Researcher: The target is a UpxY family transcription antiterminator from Ignavibacteriota: MMQKEEDRKWYPLYTRSRFEKKAYQHLLEAGFEAYLPLKKAVHQWSDRKKIVEIPLFSSYVFVKVEKSKLRDVLSVYGIVRFIFFNGQPATVRNEEIELIKCLLERGTEIDVMDGKLEVGQQVVIKSGYLKGYSGRVHSFKGKNKLIIEIEGINKTMLVTVEKGWLQ

The starting design is an 86-residue minibinder: DLMDMLIVKLKKLVRYLQAGDEGIKDDVSGVADQIAIVQKTNKDPDLPKFAAAYARFDKKVKAGDFTDKDRQELIDLLKSYIKIAQ

A model of the two together, with the target as the first chain:
């Protein structure tokens, strides 16, 4: 029987270090809907550049399942544990997952840090593909960064935004 | 439900240890995290003693001081607790 969409939620999973892609593959092979956010990075070797895809969140992968399937997910090779909040597996909102996909599809420069930031001015983005998004913006090394906190994994994305989007 | 998840992780760790899996460091640490979570709400009288014994092995793995003797002892500890908790 097909599970209703509202009963399925995104759960962050902690994986073995440097095993994110394989753990993601194992989740798919086990029949789970999963998402591994990857960003493009440039590696320089002598006179050559190579574009590689690396996990946006080291040691994390996301699975969308109903709560009754969490034990089955935990059995997948390379999955170490769920993230917990108040004694329960933490979730990430569908909107947060779709935002990450949008940012990565656009090639947006994203830096990730652990925890929260207490800086920045509250703004509403005025133009561009993030038009209407409300959040805090702060300048780091001459670049305007939109601060997006993903509470379910205790991480913050610093998303480079253009000055014209703020005005 | 939390204890059930812990037992799944313990059985999984036993299989990895028996197979000589070289990537167990994160799994060992993940079990330690789950034990701490379960201890907050579960009143199993055997859990505190198991947690204390387990912490010794977690410490050895983190320090890079985990021998073949330690591995067999950890397997035995895990199997013993799984049997009690089921």
């Amino acid at each position: 029987m097909m599970q209703k969409e509202e009963d399925r939620k995104w759960y962050p999973l902690y994986t073995r270090s440097r095993f994110e892609k394989k753990a993601y593959q194992h989740l798919l092979e086990a029949g789970f809907e999963a998402y591994l956010p990857l960003k493009k990075a440039v590696h320089q070797w002598s006179d050559r550049k190579k574009i590689v895809e690396i996990p946006l969140f080291s040691s994390y992968v996301f699975v969308k399942v109903e709560k009754s399937k969490l034990r089955d997910v935990l059995s997948v090779y390379g999955i170490v544990r769920f993230i917990f909040f108040n004694g329960q597996p933490a979730t990430v909102r569908n909107e947060e997952i779709e935002l990450i996909k949008c940012l990565l599809e656009r090639g947006t420069e994203i830096d990730v840090m652990d925890g929260k930031l207490e800086v920045g001015q509250q703004v509403v983005i005025k133009s561009g593909y993030l038009k209407g998004y409300s959040g805090r913006v702060h300048s780091f090394k001459g670049k305007n960064k939109l601060i997006i906190e993903i509470e379910g994994i205790n991480k913050t994305m610093l998303v480079t935004v253009e000055k014209g989007w703020l005005q | 439900d939390l204890m059930d998840m812990l037992i799944v992780k313990l059985k999984k760790l036993v299989r990895y240890l028996q197979a000589g899996d070289e990537g167990i460091k994160d799994d060992v640490s993940g079990v330690a995290d789950q034990i701490a979570i379960v201890q907050k709400t579960n009143k199993d009288p055997d859990l505190p003693k198991f947690a204390a014994a387990y912490a010794r092995f977690d410490k050895k793995v983190k320090a890079g001081d985990f021998t073949d003797k330690d591995r067999q002892e950890l397997i035995d500890l895990l199997k013993s607790y799984i049997k009690i908790a089921q």

How does it sit?

Modeller: All structures and binding outcomes here are computed, not measured. The binder's first helix lies against target L74, the following loop meets target R16 and Y77, and the second helix runs from target R16 and S17 to R81 and F84.

Researcher: In the binder's second helix, D27 and D33 form salt bridges with target R16 and R81, respectively. Would D27E with D33E improve on the start?

Modeller: Yes, a predicted improvement, and both carry forward. E27 keeps its bridge and also packs against target R16, while E33 trades its bridge for packing against target R81. The longer side chains may fit better along the arginines.

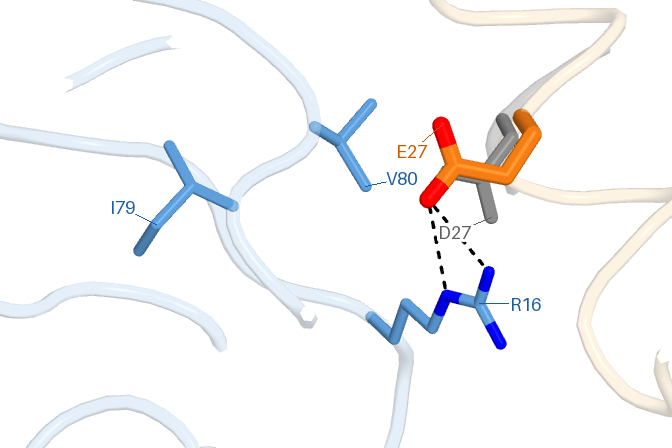
D27E beside target R16, I79 and V80, with the old side chain gray, the new one orange and target residues blue. The close-ups each come from a single predicted structure, whose polar contacts are dashed; the text counts only contacts that most of the models share.

Researcher: Binder D26 touches target R16 and hydrogen-bonds to S17, while binder E33 rests on target R81. Predict the consequence of D26E with E33Q.

Modeller: Probably much weaker engagement. No reliable placement emerges. Lengthening D26 may spoil its hydrogen bonds, though the lost charge at binder position 33 could also matter.

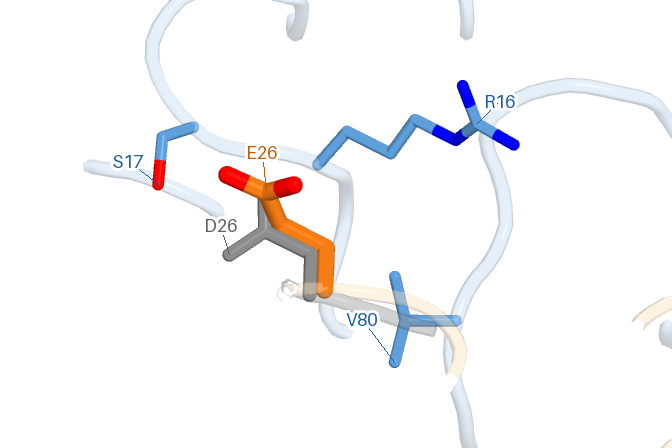
D26E, overlaid on the earlier pose, near target R16, S17 and V80.

Researcher: Binder K9 touches target L74 and hydrogen-bonds to the V80 backbone, while binder E27 pairs with target R16. True or false: K9A with E27L binds less well than the best design so far.

Modeller: True, it is predicted to bind far less well. Its position is uncertain, plausibly because neither new side chain can make those polar bonds.

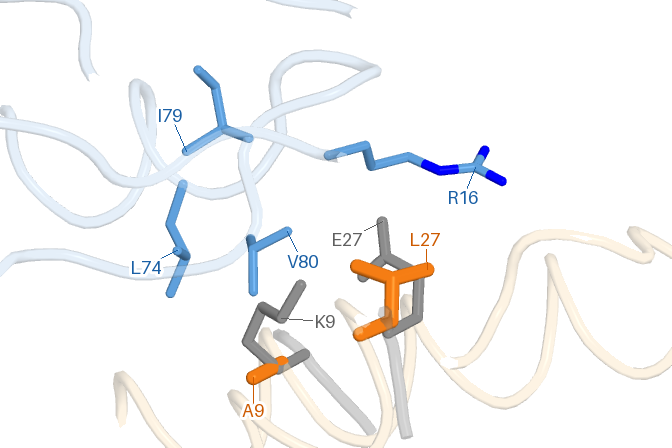
E27L and K9A with target R16, L74, I79 and V80.

Researcher: Binder Y16 lies against target Y77, and binder I37 against target F84. What does Y16Q with I37E do to binding?

Modeller: It sharply weakens predicted binding, leaving no dependable pose. Polar side chains probably cover these aromatic rings poorly.

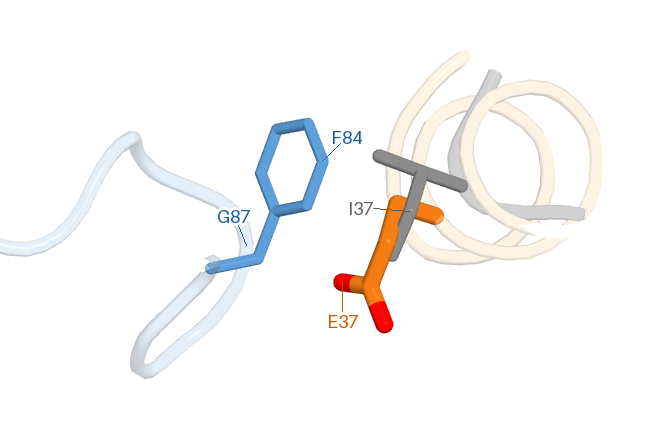
I37E near target F84 and G87.

Researcher: Binder M5 touches target R71, L74 and F82, while E73, in the binder's fourth helix, has no steady target contact. Would M5F with E73Q improve the design?

Modeller: Yes, a large predicted improvement, and both are kept. F5 retains those partners and adds target L70, while Q73 still makes no lasting contact. The ring probably fills this largely nonpolar patch better, although its effect is not isolated.

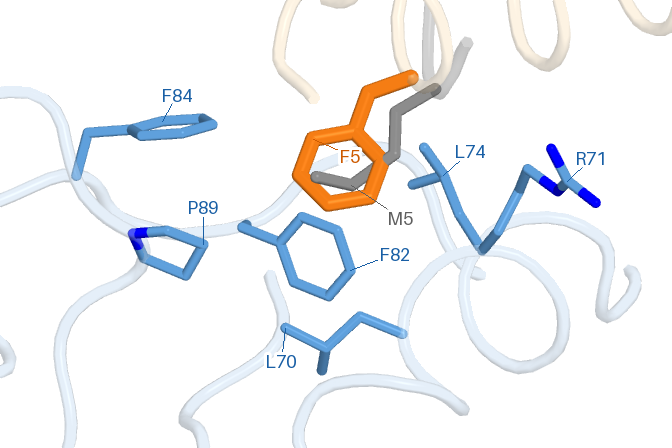
M5F among target L70, R71, L74 and F82.

Researcher: Binder F5 occupies that patch, and G23, in the binder's loop, grazes target R16. What do you predict for F5Y with G23N?

Modeller: Probably much weaker engagement, with no trustworthy arrangement. The hydroxyl may be costly to bury, or the loop may need glycine's flexibility.

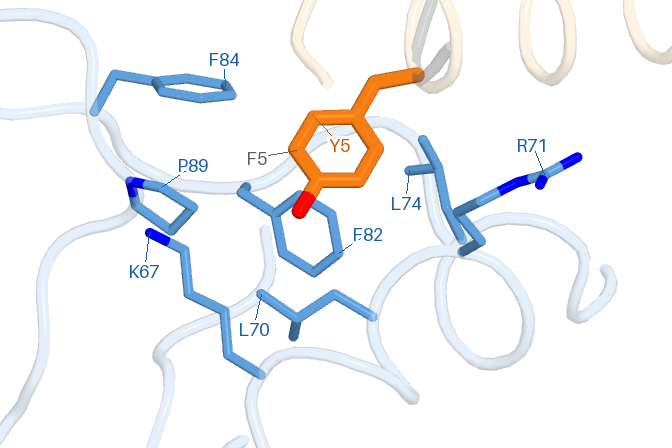
F5Y among target L70, R71, L74 and F82.

Researcher: Binder L2 touches target F84. Binder K12 touches target S75 and hydrogen-bonds to the backbone of target L74, V76 and I79. True or false: L2E with K12E weakens binding.

Modeller: True, predicted binding falls steeply, and the pose is unresolved. Glutamate cannot donate lysine's hydrogen bonds to backbone carbonyls, and it probably suits target F84 poorly too.

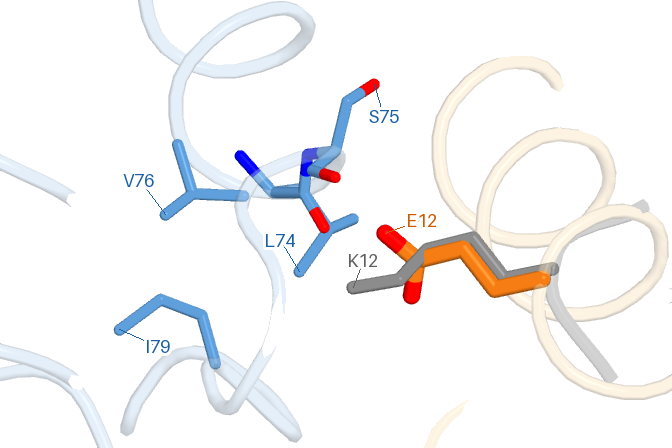
K12E, overlaid on the earlier pose, near target L74, S75, V76 and I79.

Researcher: Binder E27 bridges to target R16, and binder E33 leans on target R81. What does E27D with E33F do?

Modeller: It greatly weakens predicted binding. The binder cannot be placed reliably, so contacts offer no explanation.

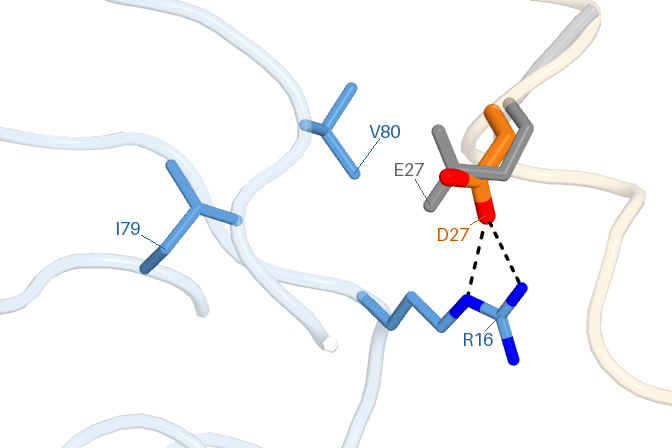
E27D beside target R16, I79 and V80.

Researcher: Binder K9 meets target L74 and V80, binder Y16 meets target Y77, and binder D26 meets target R16 and S17. Would K9R, Y16D and D26Y together be an improvement?

Modeller: No, a major predicted setback, without a credible pose. Lost aromatic packing, lost hydrogen bonds or crowding by larger side chains could each contribute.

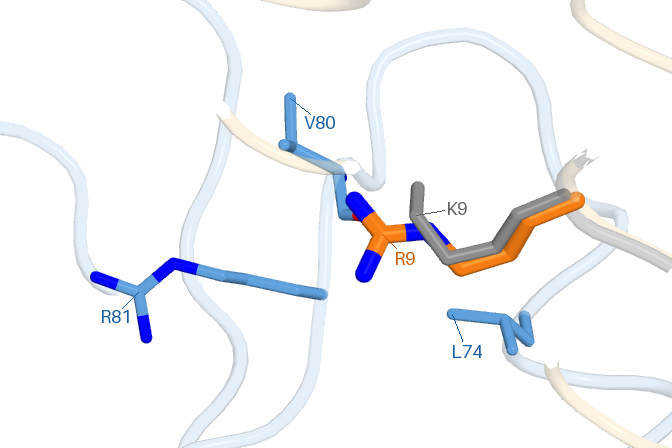
K9R, overlaid on the earlier pose, near target L74, V80 and R81.

Researcher: Binder K9 still contacts target L74 and V80, while binder E27 and E33 contact target R16 and R81. Predict the consequence of K9Q, E27D and E33F.

Modeller: Probably much stronger engagement, making this the best design so far. Q9 preserves lysine's contacts, D27 keeps the salt bridge, and F33 spans target R81 and F84. The backbone of binder G23 also hydrogen-bonds to target R16. Since E27D with E33F fares badly without it, K9Q makes the difference in this combination. Removing a positive charge near target R81 may help.

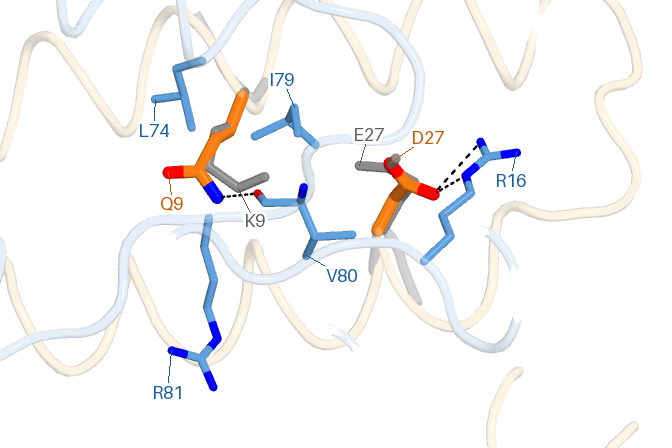
K9Q and E27D with target R16, L74, V80 and R81.

Researcher: Binder G23 now bonds to target R16, and binder F33 covers target R81 and F84. True or false: G23D with F33D binds less well.

Modeller: True, by a wide predicted margin. D23 keeps the backbone bond, and D33 forms a salt bridge with target R81 but leaves target F84. Loop strain or lost ring packing might be responsible.

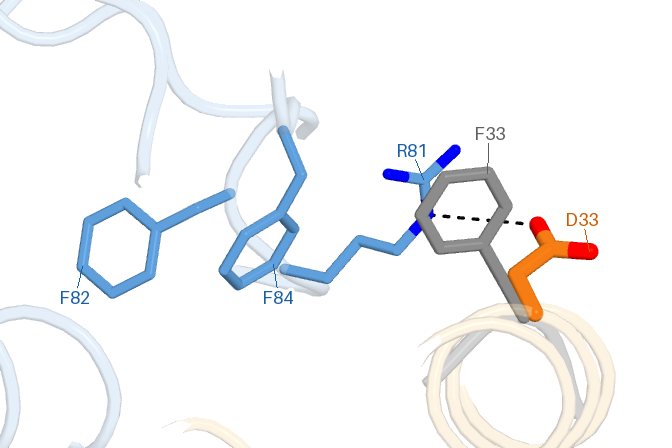
F33D beside target R81, F82 and F84.

Researcher: Binder F5 touches target L70, R71, L74, F82 and P89. Binder Q9 meets target L74 and V80, and binder F33 meets target R81 and F84. What do F5M, Q9L and F33D do?

Modeller: Nothing notable; predicted binding holds steady, and the best design so far stays. M5 loses target R71, L9 keeps its packing without the hydrogen bond, and D33 bridges to target R81. Aspartate is tolerated here, which casts suspicion on G23D in the previous design.

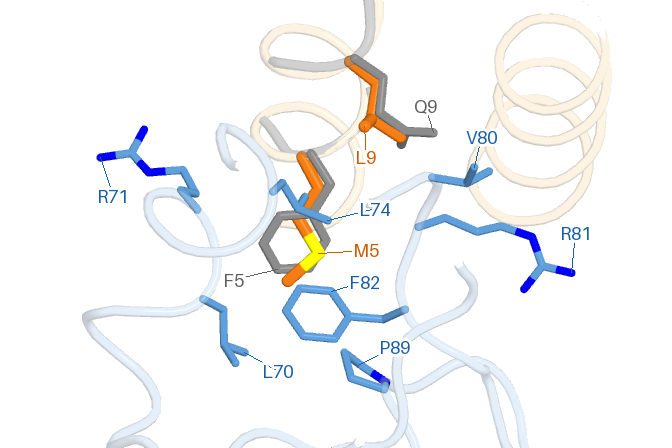
F5M and Q9L with target L70, L74, V80 and F82.

Researcher: Binder V8 sits against target R71 and L74, and binder G23 bonds to target R16. Would V8W with G23E be a step forward?

Modeller: No, a large predicted setback. W8 adds hydrogen bonds to target S75 and the R71 backbone, and E23 keeps the backbone bond. However, binder K12 loses target S75 and V76. The bulky ring may displace that lysine, or the loop may miss its glycine.

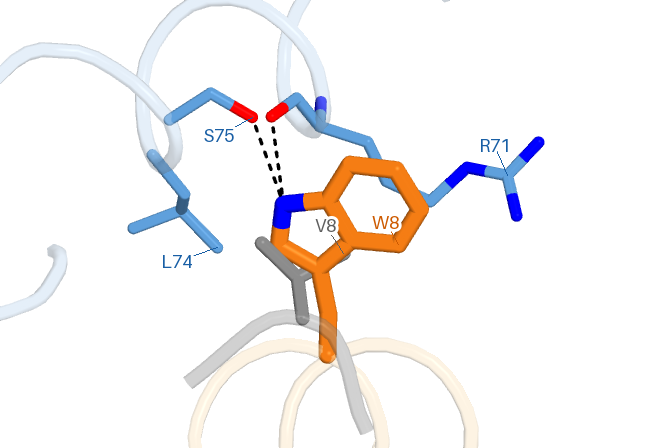
V8W beside target R71, L74 and S75.

Researcher: Binder V8 touches target R71 and L74, while binder Q34 only brushes target F84. What do you expect from V8D with Q34N?

Modeller: Probably far weaker engagement. D8 bridges to target R71 but leaves L74, and N34 makes only glancing contact. Binder F33 and I37 lose target F84, and binder K12 loses target V76. The salt bridge apparently cannot repay those losses.

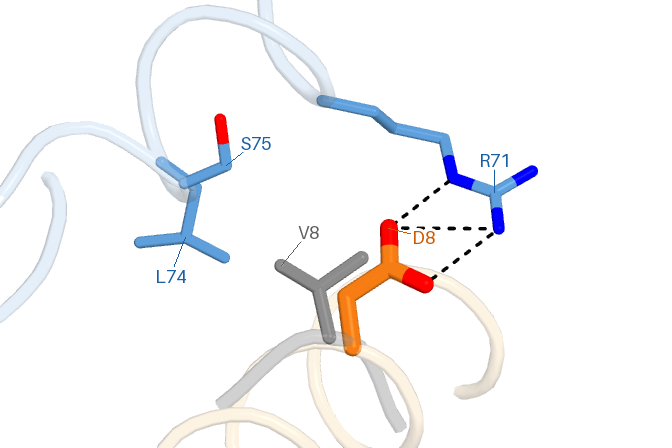
V8D beside target R71, L74 and S75.

Researcher: Binder F5 fills the patch around target L74, and binder Y16 touches target Y77. True or false: F5D with Y16V weakens binding.

Modeller: True, modelled binding is much weaker. D5 bridges to target R71 but gives up L70, F82 and P89, while V16 still reaches target Y77. Reduced nonpolar coverage is the likely cost.

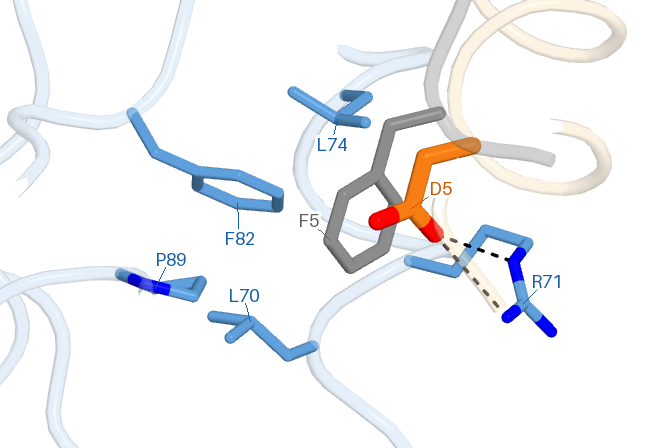
F5D among target L70, R71, L74, F82 and P89.

Researcher: In the binder's loop, D21 bridges to target R16 and hydrogen-bonds to target Y77. Binder F33 lies on target R81 and F84. What does D21W with F33W do?

Modeller: It severely weakens predicted binding, and no clear placement remains. W21 cannot supply the negative charge, and either tryptophan may be too bulky.

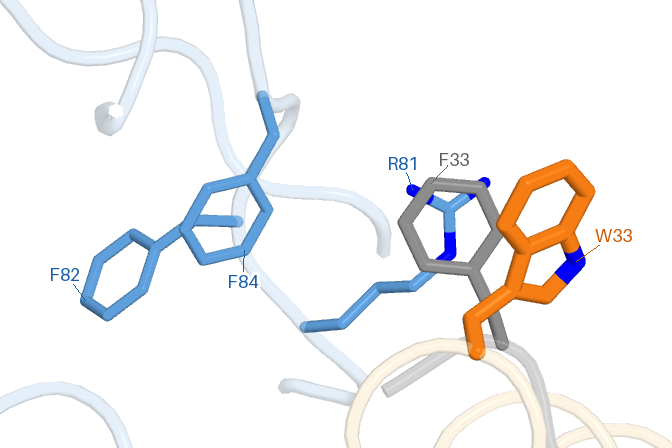
F33W beside target R81, F82 and F84.

Researcher: Binder F5 sits in its patch around target L74, and G30, in the binder's second helix, skims target V80 and R81. Would F5Y with G30V improve things?

Modeller: No, a substantial predicted setback. V30 packs against both neighbours, but Y5 loses target L70, R71 and P89 while gaining F84. Binder L2 and K12 also lose contacts, suggesting that the added bulk shifts the first helix.

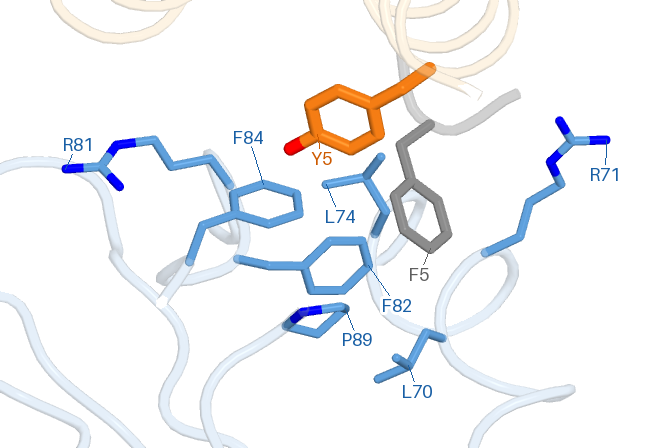
F5Y among target L70, R71, L74, F82 and F84.

Researcher: Binder L2 and I37 touch target F84, and binder K12 holds the target backbone at L74, V76 and I79. Predict the consequence of L2E, K12D and I37F.

Modeller: Probably much weaker engagement, with the pose left in doubt. An acid facing backbone carbonyls is again a plausible cause, though it cannot be separated from the replacements around target F84.

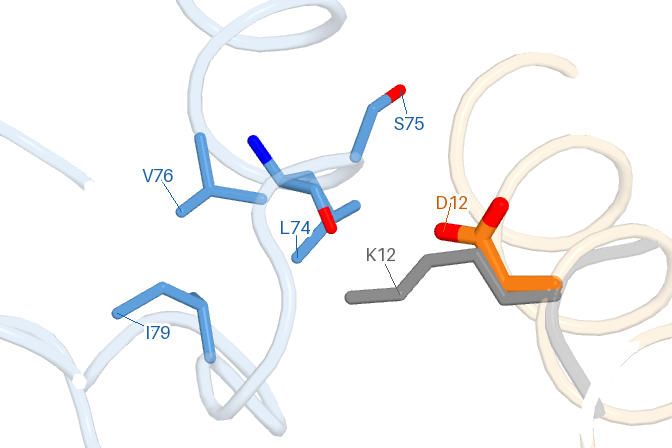
K12D, overlaid on the earlier pose, near target L74, S75, V76 and I79.

Researcher: Which design is best overall?

Modeller: The one carrying M5F, K9Q, D33F and E73Q, with binder position 27 back at aspartate. It has a confidently modelled interface and is predicted to bind far better than the start: DLMDFLIVQLKKLVRYLQAGDEGIKDDVSGVAFQIAIVQKTNKDPDLPKFAAAYARFDKKVKAGDFTDKDRQQLIDLLKSYIKIAQ

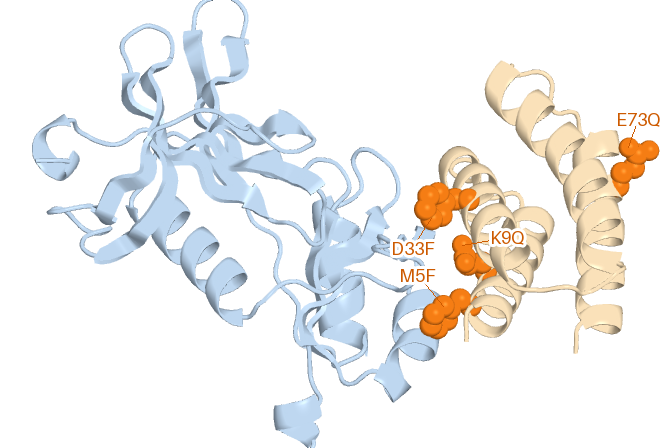
The final complex, with the target pale blue, the binder pale orange and side chains that differ from the start as orange spheres.

Researcher: What does this target want from a binder?

Modeller: The predictions favor nonpolar cover, with binder F5 and V8 around target L74, binder L2, F33 and I37 around target F84, and binder Y16 against target Y77. They favor binder K12 donating hydrogen bonds to the target backbone, with a neutral glutamine at binder position 9. Around target R16 and S17, they favor the binder's short acids D21, D26 and D27, with glycine at 23. Binder M5, L9 and D33 together are a comparable alternative.

Designs fare poorly in the predictions when they put acids at binder positions 2, 5, 8, 12, 16 or 37, tyrosine at 5, or extra bulk at 8, 21, 23, 26 or 30. These replacements come in groups, so each preference is tentative, and the same pair can help or harm depending on the rest of the interface.